# Design review: a nanobody against a rosid ARM repeat protein

The target is an ARM repeat superfamily protein from rosids, and the sequence used may be just one domain of it.

Target sequence: MHQSVSLLHVKDPLFKRMGASRLARFAIDDQRRMKIVEIGGAQELLNMLGSARDERTQKEALKALSALSKDDSDIVSTIADEAVKALHNGGAISVIKSTPDTFEDAEIGAYKSNLLKRFQDLRYDISS

Starting nanobody (VHH) sequence: EVQLVESGGGLVQAGGSLRLSCAASGRTSDINRMGWFRQAPGKERTFVARIFLNTGSTYYADSVKGRFTISRDNAKNTVYLQMNSLKPEDTAIYYCAARGLPVGRPPTNYWGQGTQVTVSS

Folding the sequences together gives this model.
Amino acid sequence: MHQSVSLLHVKDPLFKRMGASRLARFAIDDQRRMKIVEIGGAQELLNMLGSARDERTQKEALKALSALSKDDSDIVSTIADEAVKALHNGGAISVIKSTPDTFEDAEIGAYKSNLLKRFQDLRYDISS
Amino acid sequence: EVQLVESGGGLVQAGGSLRLSCAASGRTSDINRMGWFRQAPGKERTFVARIFLNTGSTYYADSVKGRFTISRDNAKNTVYLQMNSLKPEDTAIYYCAARGLPVGRPPTNYWGQGTQVTVSS
């Protein structure tokens, strides 16, 4: 996973999208999501989203963030909450809200809404 | 400091329906999700369904999808499990569970005492 996170630093958006896609595919359970968080992947995905200048790169970052924040755990698991907490501590709400909606790609709006709902699930304040 | 009380269990024939209720009391403002686990005789407790109280977002175990529906009434601090198309393998003690995320404290899990559901063939 360190190689996939390293791709997020590369200036070329193609490599950033490759890294994000690999992280999204790796983020299939709470253990793997926490491994991504432990190596700084959450913050790097947020940096990718915040610096993206094209819709394709924005969408790949949002997809990876969605996979990282997915809650398919039971009531008592703490690991899913920790991934969302790490994203919150990294300023995710502000970065997601600052990502432009586009009229021509409704998927970006849907990813943004679904991600913000994850923070609402855990009672984080998303209003500002 | 949260108490959970289940009700609605009983004996029902296969194909039938039951509705379980779980009422929460105490410091309920800390709870962000509630749901159900079940434990069949001689087996481990397994996840059934949960709902986030703030948003209503639901999640179900594969074995109950399409048959069970979890819902909430926040005014009553109560969650419900509507169980339809019941099968003998649904026979278990059903436990209500809740998770609290108090500010500045570790997350806390709360459990009810359980209610028996028996599905006869």

The site has two parts. An aspartate-rich loop runs from target D71 to D81 and includes the hydrophobic pair I75 and V76, with K85 in a helix beyond it. A mostly helical stretch from K117 to R123 offers mixed charges.

In the starting design, the nanobody meets the loop with framework aromatics and CDR residues, including R33, R50 and R99, while CDR1 and CDR2 also reach the helical stretch. Numbering is sequential along each chain and follows no antibody scheme.

The structures are predictions, and the binding outcomes are computed from their interfaces rather than measured. Each round mutates the baseline, the best nanobody so far, and is compared with it.

## Round 1: L101D

L101D, in CDR3, is predicted to improve binding. The leucine only grazes target D81 and L122, whereas the aspartate forms a salt bridge with target K85. Trading an underused hydrophobic side chain for a charge pair probably explains the gain, even though binder F52 loses its contact with target D71. L101D joins the baseline.

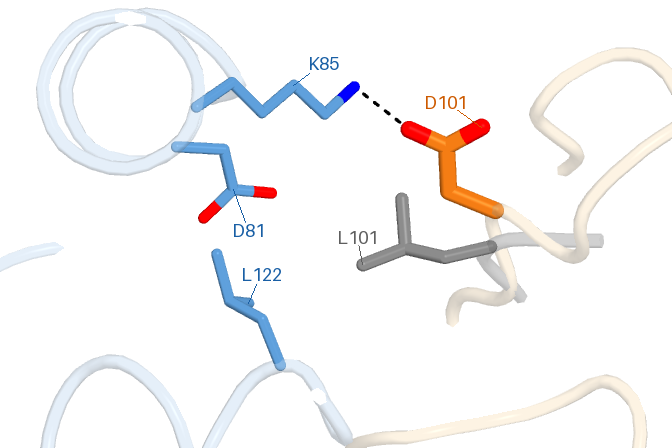
L101D is shown with target D81, K85 and L122, with the old side chain in gray, the new one in orange and target residues in blue. In every panel, a dashed line is a polar contact in that particular model; the description keeps to bonds found in a majority of the models.

## Round 2: I31L and F52P

With I31L in CDR1 and F52P in CDR2, predicted binding is much weaker. In the baseline, the I31 backbone hydrogen-bonds to target R123 and F52 rests against target D121. The variant cannot be placed reliably on the target. Proline removes the aromatic ring and restricts the backbone, but the effects of the two mutations cannot be separated. Neither is kept.

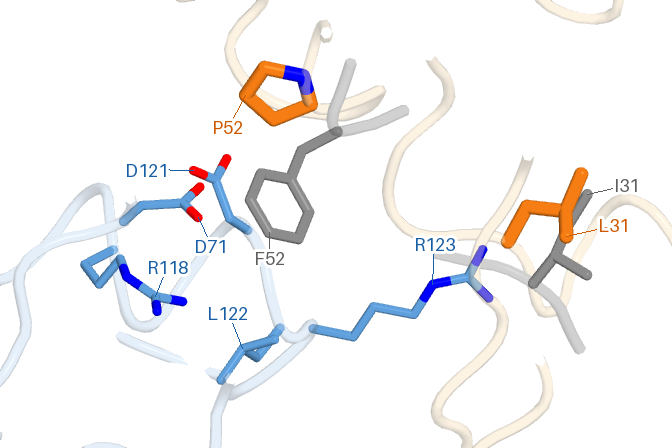
I31L and F52P are shown with target D71, R118, D121, L122 and R123.

## Round 3: T55K

The CDR2 mutation T55K underperforms badly in silico and is dropped. Threonine nestles against target K117, Q120 and D121 and hydrogen-bonds to D121, while the lysine variant has no dependable binding geometry. Lysine could in principle pair with D121, but it may be too long here and would bring positive charge toward K117.

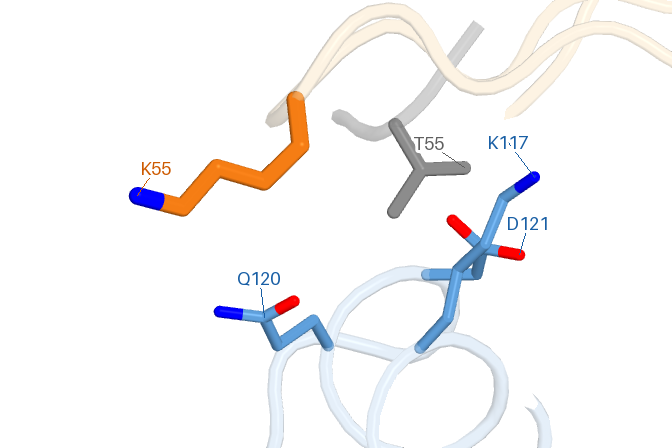
T55K is shown beside target K117, Q120 and D121.

## Round 4: F52N

F52N makes a far poorer predicted binder, so the baseline stands. The phenylalanine lies against target D121, and with asparagine no convincing complex emerges. A small polar amide probably cannot replace the broad surface of the ring, even among charged target residues.

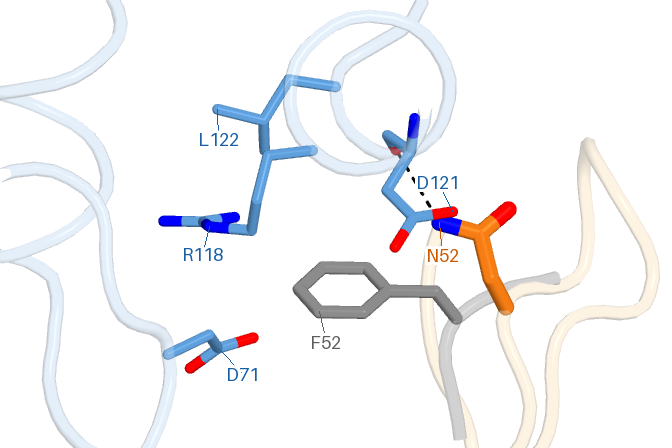
F52N is shown with target D71, R118, D121 and L122.

## Round 5: R33G and L53I

Computed binding goes down sharply with R33G in CDR1 and L53I in CDR2, and both are discarded. R33 leans on target I75 and forms a salt bridge with D81, while L53 only brushes target R123. The variant's placement is uncertain. Losing the arginine's contacts is the likelier cause, though this round does not isolate it.

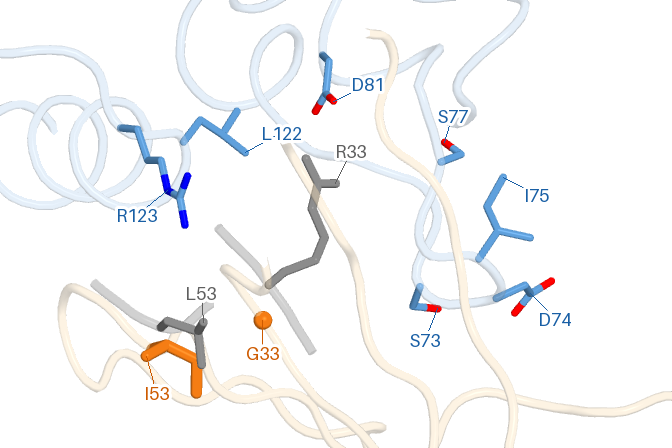
R33G and L53I are shown with target residues including I75, D81 and R123.

## Round 6: F52M and T55P

Together, F52M and T55P are predicted to impair binding severely, and neither is carried forward. Both original CDR2 residues touch target D121, and T55 also meets K117 and Q120. No trustworthy arrangement is found for the variant. Methionine lacks the flat ring and proline lacks the hydrogen-bonding hydroxyl, so either or both could be responsible.

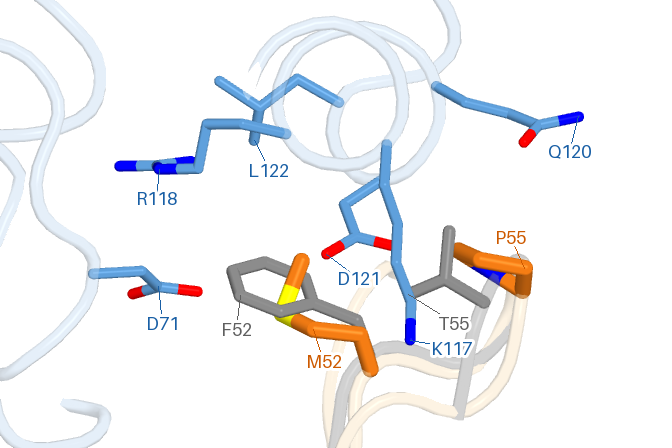
F52M and T55P are shown with target residues including D71, K117, Q120 and D121.

## Round 7: R50I

Predicted binding is far weaker with R50I in CDR2, so the arginine stays. It forms a salt bridge with target D71, hydrogen-bonds to the S73 backbone and lies along I75. The variant finds no reliable position. Isoleucine could offer hydrophobic contact, but it has neither the charge nor the hydrogen-bond donors that appear to suit this acidic loop.

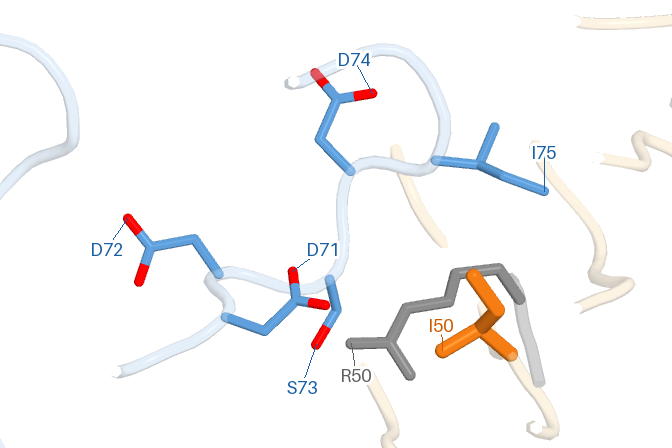
R50I is shown with target D71, D72, S73, D74 and I75.

## Round 8: R33Y

R33Y underperforms by a wide margin in silico and is set aside. Arginine contacts both target I75 and D81, whereas the tyrosine variant is modelled too uncertainly to assign contacts. A ring might still cover I75 but cannot form the salt bridge with D81, which suggests that bulk alone is insufficient.

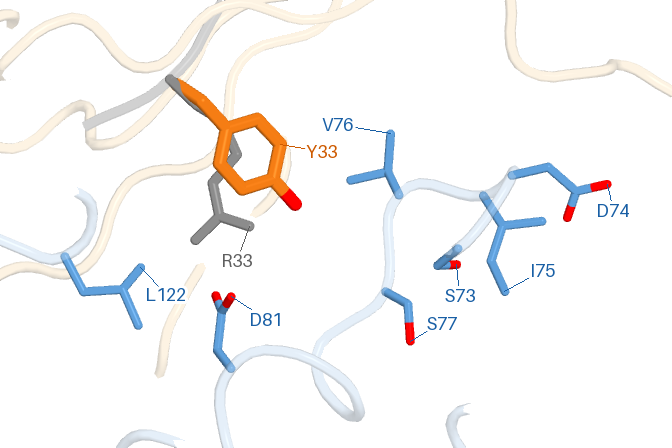
R33Y is shown with target residues including I75, V76 and D81.

## Round 9: T55Q and Y59R

With T55Q and Y59R, both in CDR2, computed binding goes down, and the baseline is unchanged. Q55 still meets target K117, Q120 and D121, but its hydrogen bond to D121 now comes from the binder backbone. R59 retains the tyrosine's contact with target D72 and the hydrogen bond to that residue's backbone, but gives up S73. Binder N32 also loses touch with target R123. The fit may be poorer at either mutated position.

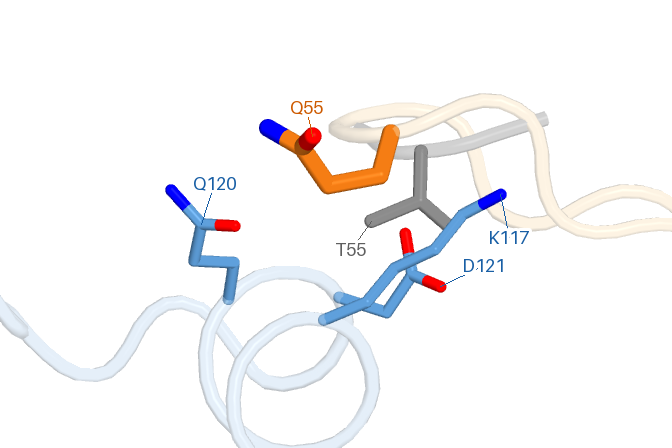
T55Q is shown with target K117, Q120 and D121.

## Round 10: S57K

S57K, in CDR2, gives a much poorer predicted binder and is not kept. Serine hydrogen-bonds to target D121, and the lysine variant has no well-defined binding mode. As at position 55, a long cationic side chain may fit badly where a short hydroxyl reaches the helix.

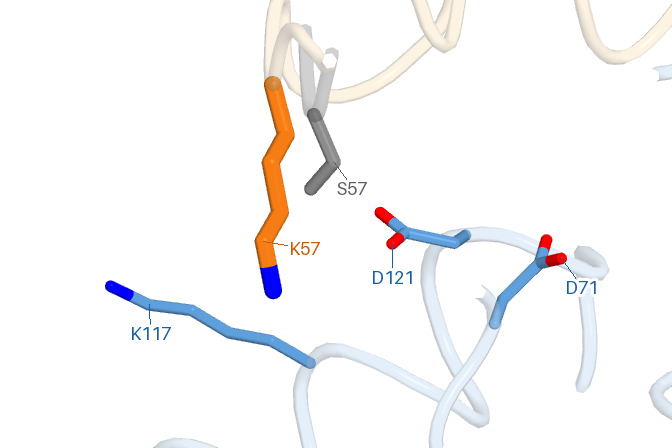
S57K is shown with target D71, K117 and D121.

## Round 11: F52Q

F52Q is predicted to impair binding greatly, and phenylalanine remains. The ring that meets target D121 is gone, and the complex can no longer be modelled with confidence. Glutamine reaches farther than asparagine, yet extra length does not seem to make an amide a substitute for the ring.

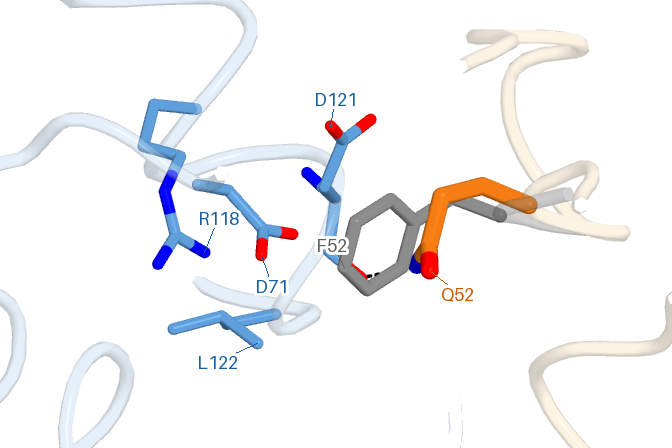
F52Q is shown with target D71, R118, D121 and L122.

## Round 12: G100A and T108I

The CDR3 pair G100A and T108I outperforms the baseline in silico. Neither position makes a persistent target contact before or after mutation. Elsewhere, binder F52 regains target D71 and binder N32 loses target R123. These contacts do not clearly explain the result. Alanine is less flexible than glycine and isoleucine is more hydrophobic than threonine, so an effect on CDR3 shape is possible. Both mutations enter the baseline, with their separate contributions unknown.

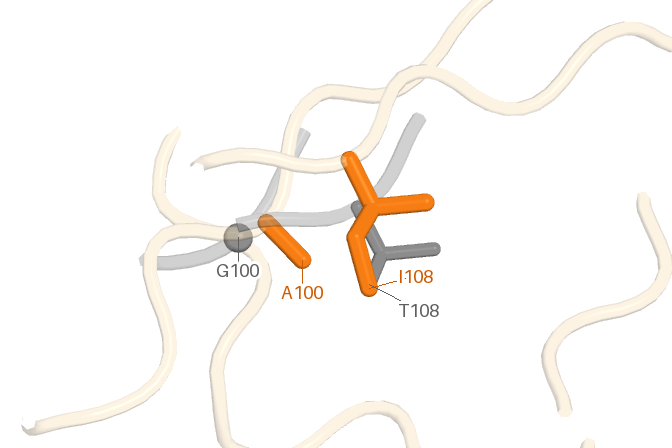
G100A and T108I are shown with no target residue close enough to be drawn.

## Round 13: T55S

Computed binding drops steeply with T55S, so threonine is retained. Serine preserves the hydrogen bond to target D121 and the contact with K117, but no longer fits against Q120 and D121. Hydrogen bonds also disappear between binder I31 and target R123, binder S57 and target D121, and binder R99 and the target S77 backbone.

In exchange, binder D30 forms a salt bridge with target R123, and binder R50 gains contact with target D74 and a hydrogen bond to the S73 backbone. These gains apparently do not compensate. Threonine's methyl group may help seat CDR2, with consequences across the interface.

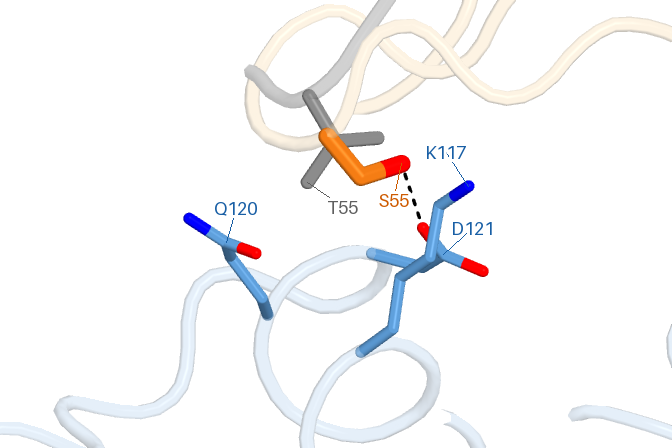
T55S is shown with target K117, Q120 and D121.

## Round 14: F52L

F52L leaves predicted binding much weaker and is dropped. In this baseline F52 touches both target D71 and D121, while the leucine variant cannot be positioned with any certainty. Hydrophobicity alone seems insufficient, perhaps because a shorter, branched side chain cannot span the same space.

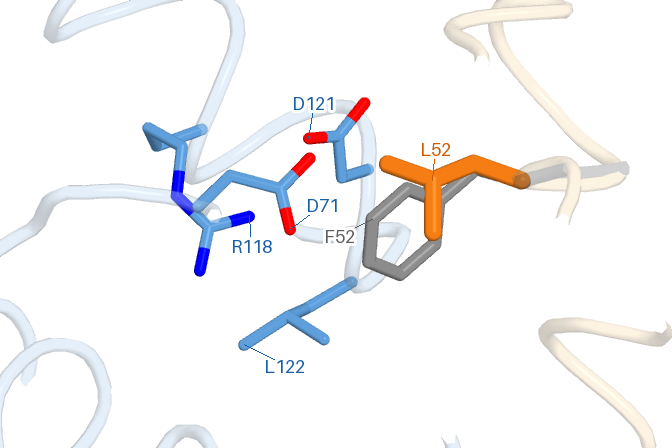
F52L is shown laid onto the earlier design's pose, with target D71, R118, D121 and L122.

## Round 15: F52G

F52G underperforms heavily in silico and is not adopted. Glycine loses target D71 and only skims D121. Target R123 loses its hydrogen bond with binder I31 and its contact with binder N54, pairing with binder D30 instead. Binder R50 settles against target D71, while binder R33 comes near the like-charged target R118. Removing the ring probably leaves a gap around which the interface shifts unfavorably.

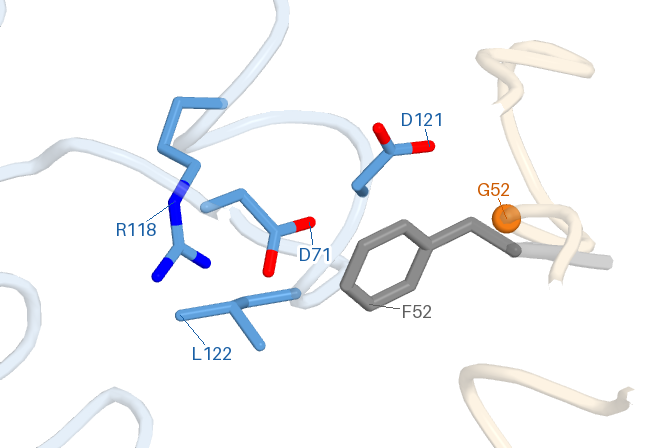
F52G is shown with target D71, R118, D121 and L122.

## Final design: L101D, G100A and T108I

The best design is the baseline set in round 12. Its predicted binding is far stronger than that of the starting nanobody, and its interface is modelled with moderate confidence.

Final sequence: EVQLVESGGGLVQAGGSLRLSCAASGRTSDINRMGWFRQAPGKERTFVARIFLNTGSTYYADSVKGRFTISRDNAKNTVYLQMNSLKPEDTAIYYCAARADPVGRPPINYWGQGTQVTVSS

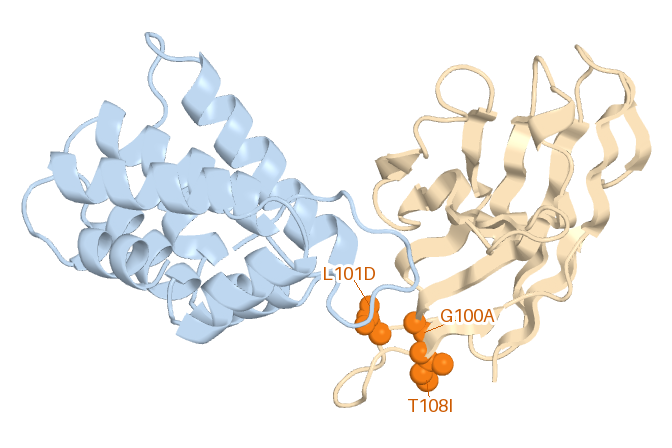
The final complex is shown with the target in pale blue, the binder in pale orange and the side chains changed by L101D, G100A and T108I as orange spheres.

## What this target wants from a binder

Around target D121, the predictions favor a closely fitted CDR2: phenylalanine at binder position 52, reaching across to target D71, threonine at 55 with both its hydroxyl and methyl groups, and a small hydrogen-bonding residue such as serine at 57. Other aromatics at 52 remain untested.

Along the acidic loop, they favor arginines at binder positions 33 and 50, which pair with target D81 and D71 respectively while lying against I75. Binder F37, F47, R99, N109 and W111 cover target D74 to S77 in the model, although no round tests them. In CDR3, the predictions prefer aspartate at 101, paired with target K85 despite the nearby like charge of D81, along with the combination of A100 and I108.

The predictions argue against smaller or nonaromatic residues at 52, lysine at 55 or 57, uncharged replacements for R33 or R50, and even the conservative change from threonine to serine at 55. They favor preserving these contacts and varying CDR3 positions that touch the target lightly or not at all.